A binder for this site has to cover exposed hydrophobic side chains while accommodating the charged groups and backbone polar atoms around them. The target is a pyridoxamine 5-phosphate oxidase-related FMN-binding protein from Bacillota, and the site spans helix, strand and loop. The binder is a 121-residue nanobody, numbered sequentially rather than by an antibody scheme. All structures and binding outcomes here are computed, not measured.

Target sequence: MELKEYFASVKGTGILSTADDKGVVNAAVYASPHCLEDGLVAFIMRPRKTHENIILNPSACFLFIEAGKMEGKRIYLTKVKEEKNSELLFSLRRHCKQDESERKEDLYLVFFKVDKVRNLVGDQEV

Starting binder: QWQLVESGGGLVQAGGSLRLSCTASGFTSSVGSRGWYRQTAGNEREWVAWIFARGQTVYADSVKGRFTISRDNAKNTVYLQMNSLKPEDTAVYYCAAFVVDRDTREHYIYWGQGTPVTVSS

Predicted complex (target, then binder):
């Protein structure tokens, strides 16, 4: 099953892991990525630790746990590009309208190539 | 505030090589990554390559194996060595810096003014 179809049909909890240029790690809760053309995936990031890390280090891992069970995916990622406050970014935001607080800070649409997809448990690549 | 200056663009025949340079000034407490984008008329800027703080490099598929990004930290300069050039590589090349100010934690994107590259057949 391709990632786009997977994340469209499967509910769960996502954690995006990143590290800075010294290897100090961070993990944060993220919604499922936007699956785009040419196999790229994208996350909308606020100017917080995750984005700070990905500016310094292109490697990331998205750990996704399917709701109610110990199944899911580990998706290994390398940053390729990003857009700041772009039209595409705002078109991809969920239907949850936020108050002025979200409009006051910059948002970044960060694009990744998918290096590898593994099941949550075990060592089988998909 | 970072200021980025590109150089090295010009006219070259297909199959030829060109080296672009991007020198940064004004840096104080910021850290970041450096990269190259390119733009053809009527299109959005296209990412070409990145070099990150620890020296990791990432390339667009269209240039992988032909282009090499490198840096000289002593000169605050990033290079793009472009080999086996094709007419499709014709564009204005922009260097970029994505930085985080360690003191304020503000995130910035800086662009150079661009250097044109023309690859003739």
């Amino acid at each position: 099953m391709e990632l786009k179809e997977y994340f469209a049909s499967v509910k769960g909890t996502g954690i995006l892991s990143t590290a800075d240029d010294k290897g100090v790690v961070n993990a944060a809760v993220y919604a499922s990525p936007h699956c785009l053309e040419d196999g790229l995936v994208a996350f909308i990031m606020r100017p917080r630790k995750t984005h700070e890390n990905i500016i310094l280090n292109p490697s990331a891992c998205f750990l996704f746990i399917e709701a109610g069970k110990m199944e899911g995916k580990r998706i290994y990622l390398t940053k390729v590009k990003e857009e700041k406050n772009s039209e595409l970014l705002f078109s991809l935001r969920r239907h949850c309208k936020q108050d002025e607080s979200e409009r006051k800070e910059d948002l970044y649409l960060v694009f990744f190539k998918v290096d590898k997809v593994r099941n949550l448990v075990g060592d089988q690549e998909v | 505030q970072w200021q980025l200056v590109e150089s090295g663009g010009g006219l070259v025949q297909a199959g030829g090589s060109l080296r672009l340079s991007c020198t940064a000034s004004g840096f104080t407490s910021s850290v970041g990554s450096r990269g190259w984008y390119r733009q053809t008329a009527g299109n959005e800027r296209e990412w070409v390559a990145w070099i990150f703080a620890r020296g990791q490099t990432v390339y667009a598929d269209s240039v992988k194996g032909r282009f090499t990004i490198s840096r000289d930290n002593a000169k605050n300069t990033v290079y793009l060595q472009m080999n086996s050039l094709k007419p499709e590589d014709t564009a204005v090349y922009y260097c970029a810096a994505f930085v985080v100010d360690r003191d304020t934690r503000e995130h910035y994107i800086y662009w150079g003014q661009g250097t044109p590259v023309t690859v003739s057949s």

The first candidate carries A53P in CDR2, where alanine rests against target Asp21. Predicted engagement of the target intensifies greatly, and the edit is kept. Pro53 retains that contact and also reaches target Leu56. Its ring probably adds nonpolar contact and may stiffen the loop.

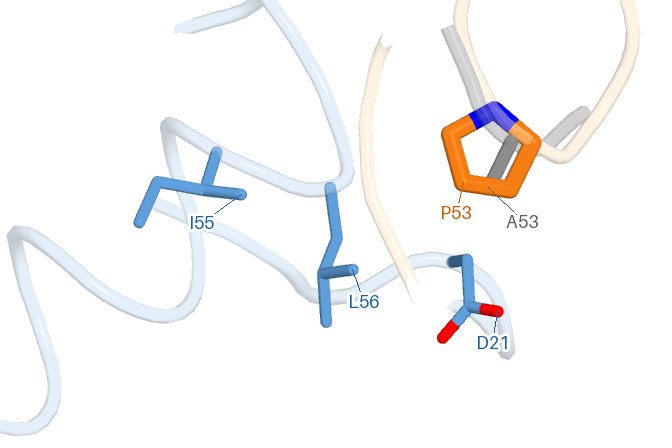
A53P beside target Asp21, Ile55 and Leu56, with the old side chain gray, the new one orange and target residues blue. The close-ups each come from a single predicted structure, whose polar contacts are dashed; only those that persist from model to model count as bonds in the text.

V100N changes a CDR3 valine lying against target Glu52 and Leu56. This variant's modelled affinity seems far lower than that of the best design so far. No reliable bound arrangement emerges, perhaps because a polar amide is costly to bury where valine fits.

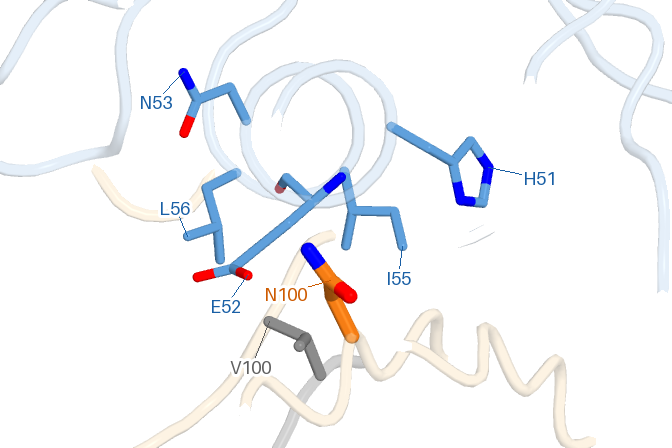
V100N laid onto the earlier pose, near target Glu52, Ile55 and Leu56.

V99W enlarges the neighbouring valine, which only grazes target Ile55. The predicted bond with the target is weaker than in the best design so far. Trp99 finds no lasting contact, so its bulk may simply disturb CDR3.

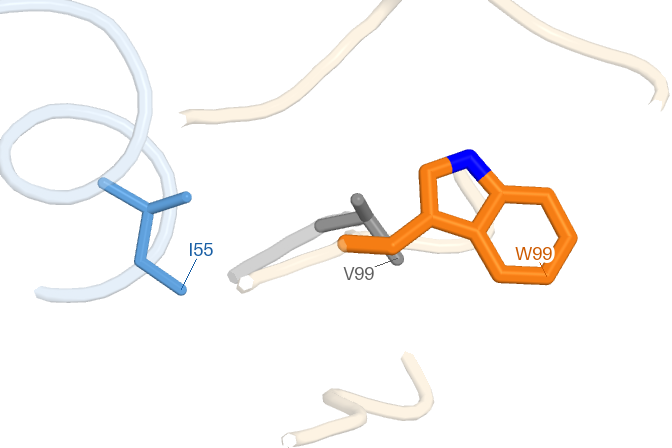
V99W beside target Ile55.

R105D reverses the charge of a CDR3 arginine that forms a salt bridge with target Glu52. If tested, it is expected to come out far behind the best design so far. The variant cannot be placed with confidence; aspartate presumably turns an attraction into a repulsion.

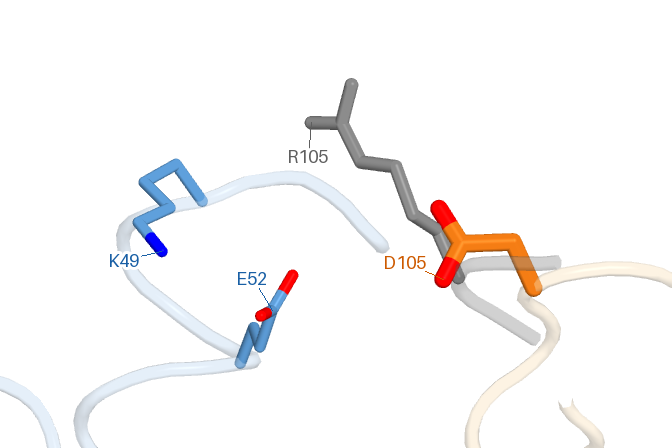
R105D laid onto the earlier pose, near target Lys49 and Glu52.

F52S removes a CDR2 ring that covers target Ile55, Leu56, Asn57 and Pro58. When it is introduced, predicted binding declines steeply. Again no dependable complex results, probably because serine is too small and polar to cover this patch.

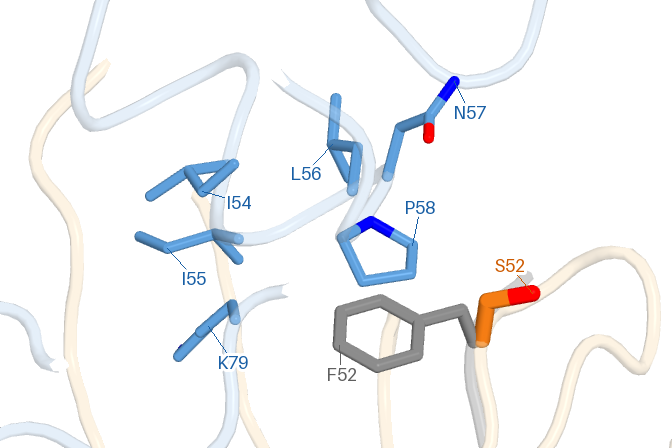
F52S laid onto the earlier pose, near target Ile55, Leu56, Asn57 and Pro58.

I109E places an acid in CDR3 where isoleucine leans on target Lys84. With it, the binder is predicted to rank above the best design so far, and the edit joins A53P. Glu109 lies near the similarly charged target Glu82, so its contacts do not explain the gain, although attraction to Lys84 is conceivable.

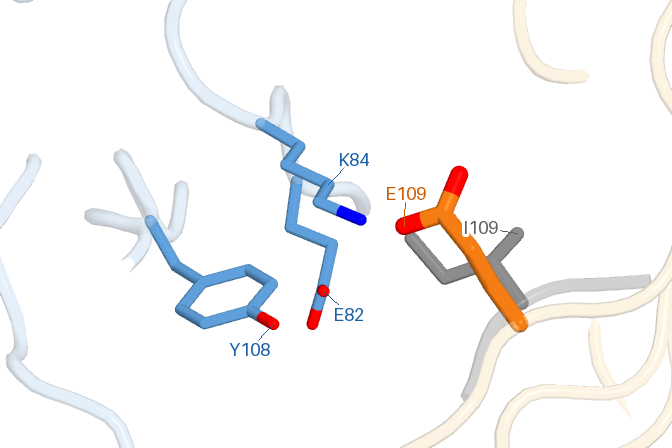
I109E beside target Glu82, Lys84 and Tyr108.

H107D replaces a CDR3 histidine that nestles among target Pro47, His51, Glu52 and Ile55 and hydrogen bonds to His51. Computed engagement wanes sharply. Asp107 keeps the hydrogen bond and the Ile55 contact but brings negative charge close to Glu52. Binder Arg105 loses its salt bridge, while binder Glu109 gains one with target Lys84. Repulsion and lost packing likely outweigh that gain.

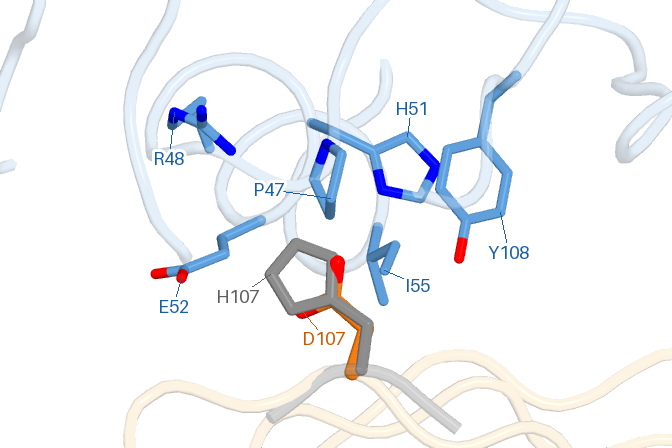
H107D among target Pro47, His51, Glu52 and Ile55.

F52Y adds a hydroxyl to the ring that here touches target Ile55 through Pro58 and Lys79. Modelled affinity appears lower than in the best design so far. Tyr52 loses contact with Leu56 and Lys79, suggesting that the hydroxyl is awkward to accommodate.

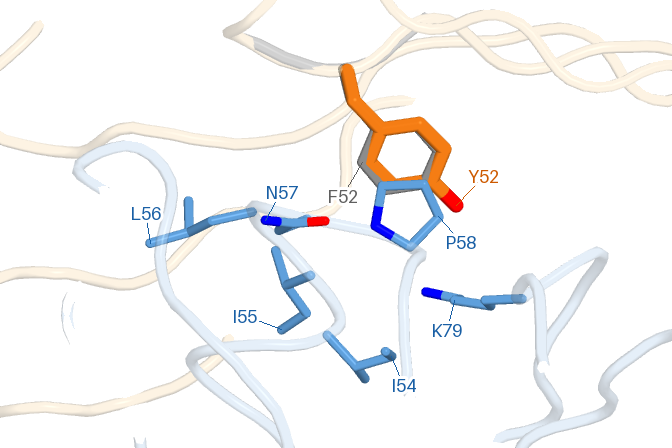
F52Y beside target Ile55 through Pro58 and Lys79.

R102I removes a CDR3 arginine paired with target Asp21. The predicted bond with the target is about as strong as before, and the edit is not carried forward. Ile102 makes no persistent contact. The salt bridge apparently contributes little, as is common when water competes for both charges.

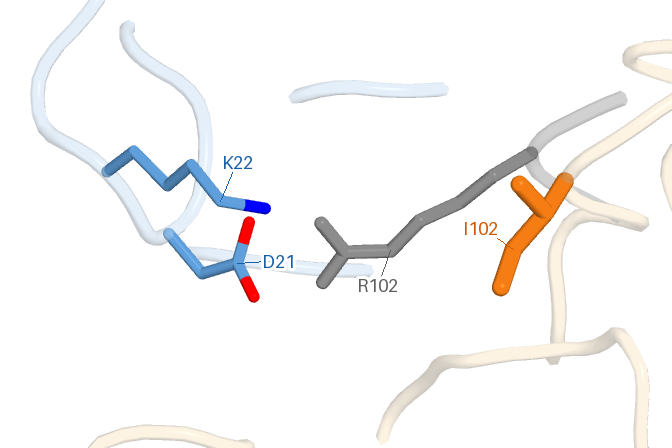
R102I near target Asp21 and Lys22.

F98W enlarges a CDR3 ring resting on target Glu82. In a test, it is expected to finish behind the best design so far. Trp98 still meets Glu82, binder Asp61 gains a salt bridge with target Lys113, and binder Glu109 no longer sits close to Glu82. These changes look helpful and leave the decline unexplained.

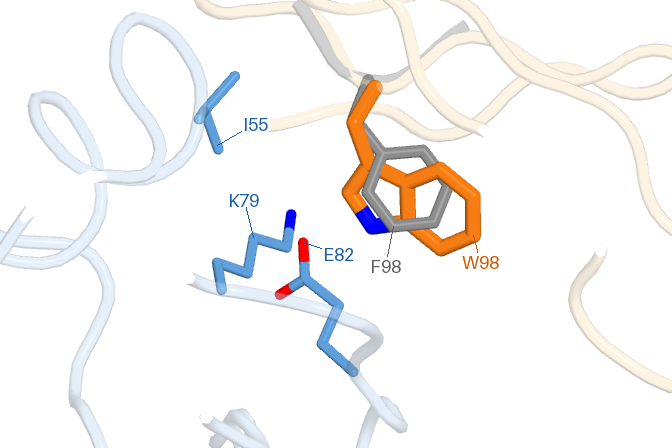
F98W beside target Ile55, Lys79 and Glu82.

V31Y alters a CDR1 valine in contact with target Leu56. When it enters the best design so far, predicted binding improves, so it is kept alongside A53P and I109E. Tyr31 holds on to Leu56 and hydrogen bonds to target Asp21. Binder Ser33 gains a backbone-to-backbone hydrogen bond with target Ile55, while binder Arg102 loses its salt bridge. Tyrosine plausibly suits this boundary by offering a ring to the leucine and a hydroxyl to the acid.

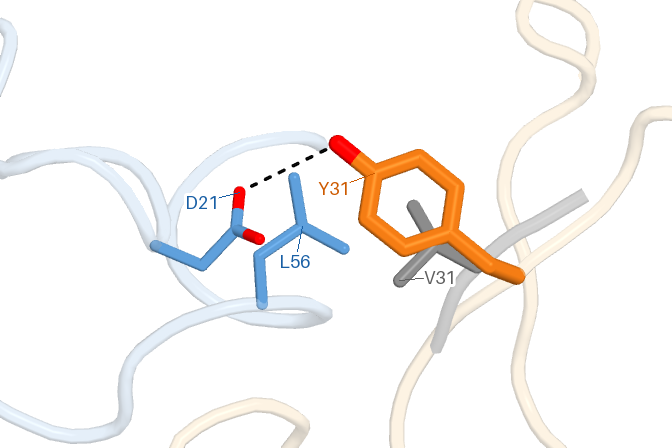
V31Y beside target Asp21 and Leu56.

Y31R exchanges that tyrosine, with its contacts to target Asp21 and Leu56, for arginine. The binder is now expected to rank far below the best design so far. Arg31 forms a salt bridge with Asp21 but approaches the positive target Lys22 and leaves Leu56. The new backbone bond of binder Ser33 disappears, though binder Val58 gains contact with target Val80. A charge pair seems a poor substitute for packing here.

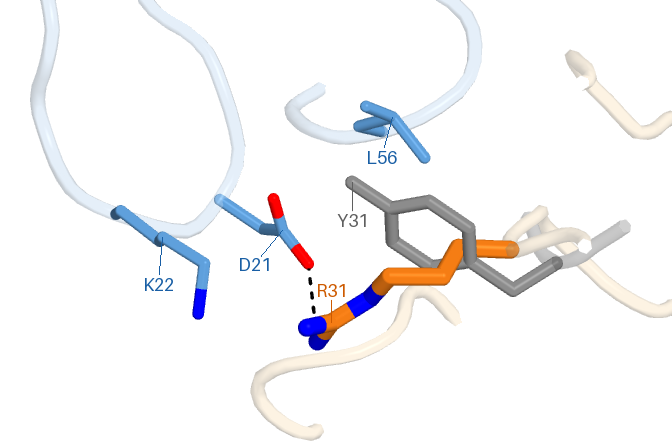
Y31R beside target Asp21, Lys22 and Leu56.

V99I adds one carbon to the valine that brushes target Ile55. Predicted engagement wanes. Ile99 touches Ile55 just as lightly, and binder Ser33 loses its backbone-to-backbone bond. Together with V99W, this suggests that extra bulk here unsettles the binder without adding interface.

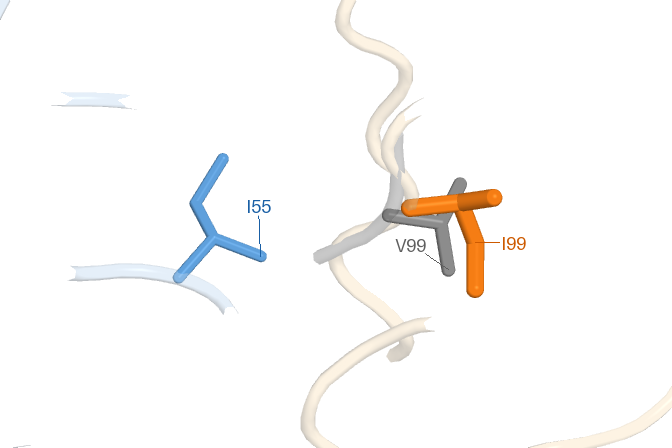
V99I beside target Ile55.

V58I lengthens a CDR2 valine seated on target Pro58 and Thr78. Its computed affinity looks far lower than that of the best design so far. Ile58 meets target Val80 instead, binder Phe98 picks up target Ile55, and binder Ser33 loses its backbone-to-backbone bond. Such scattered changes suggest that the extra carbon shifts how the binder sits.

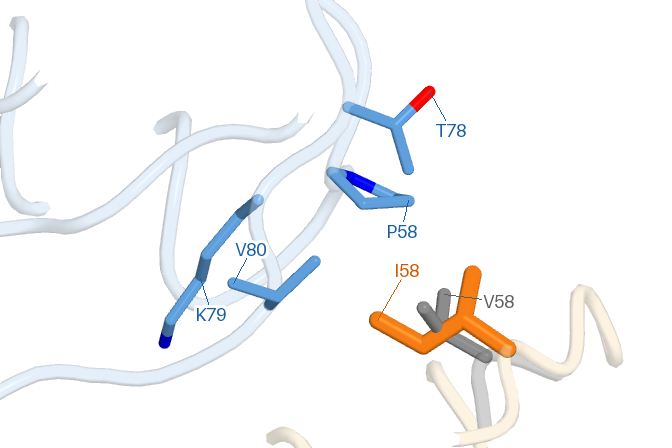
V58I beside target Pro58, Thr78 and Val80.

F52Y returns, now with Tyr31 in the binder and the phenylalanine covering target Ile55 through Pro58. The modelled bond with the target is much weaker than in the best design so far. Tyr52 touches the same residues, but binder Ser33 loses its backbone-to-backbone bond. In both settings, the hydroxyl may spoil a close fit.

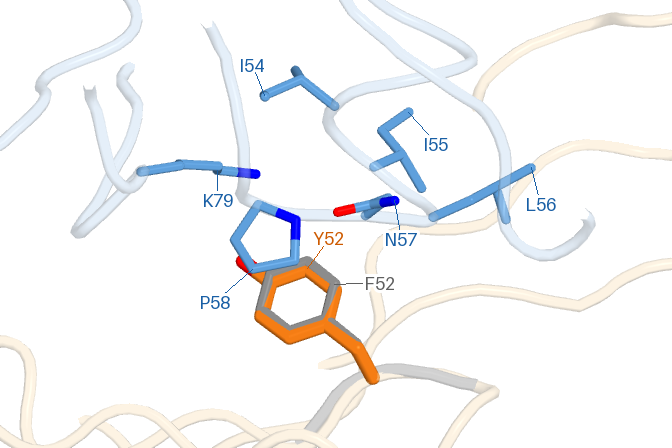
F52Y in the Tyr31 binder, beside target Ile55 through Pro58.

Q56L makes a CDR2 side chain nonpolar where glutamine lies against target Pro58. If tested, it should by prediction trail the best design so far. Leu56 of the binder keeps that contact, so packing offers no clear explanation. The amide may matter, since it hydrogen bonds to target Asn57 in the starting design.

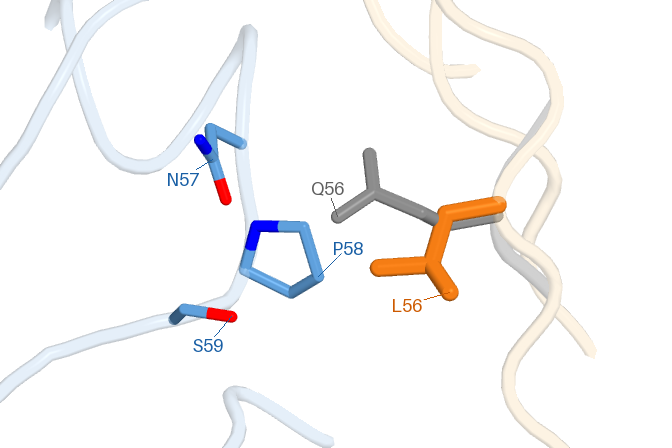
Q56L beside target Asn57, Pro58 and Ser59.

The best design overall combines A53P, I109E and V31Y. It has a confidently modelled interface and is predicted to bind far better than the start.

Final binder: QWQLVESGGGLVQAGGSLRLSCTASGFTSSYGSRGWYRQTAGNEREWVAWIFPRGQTVYADSVKGRFTISRDNAKNTVYLQMNSLKPEDTAVYYCAAFVVDRDTREHYEYWGQGTPVTVSS

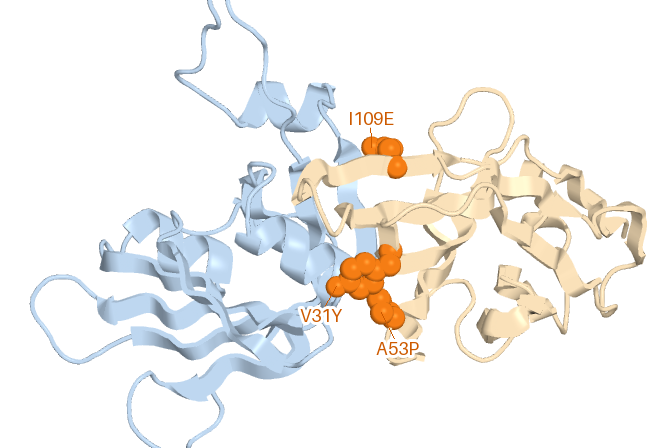
The final complex, with the target pale blue, the binder pale orange and side chains that differ from the start as orange spheres.

The predictions favor close, largely nonpolar coverage of target Ile55 through Pro58, supplied by binder Phe52, Pro53, Val58 and Val100. At the edge of that patch they favor tyrosine at binder position 31, reaching both target Leu56 and Asp21. Around target His51 and Glu52, they favor the ring of binder His107 and the positive charge of Arg105. Binder Ser33, Trp47, Trp50 and Arg54 hydrogen bond to the target backbone, though no edit tests them. Elsewhere on the binder, glutamate is preferred to isoleucine at 109 and glutamine to leucine at 56, while Arg102 appears dispensable.

The changes to avoid in the binder are acids at 105 and 107, added polarity at 52 and 100, arginine at 31, and extra bulk at 58, 98 and 99. On this surface, even one added carbon or hydroxyl can carry a large predicted cost.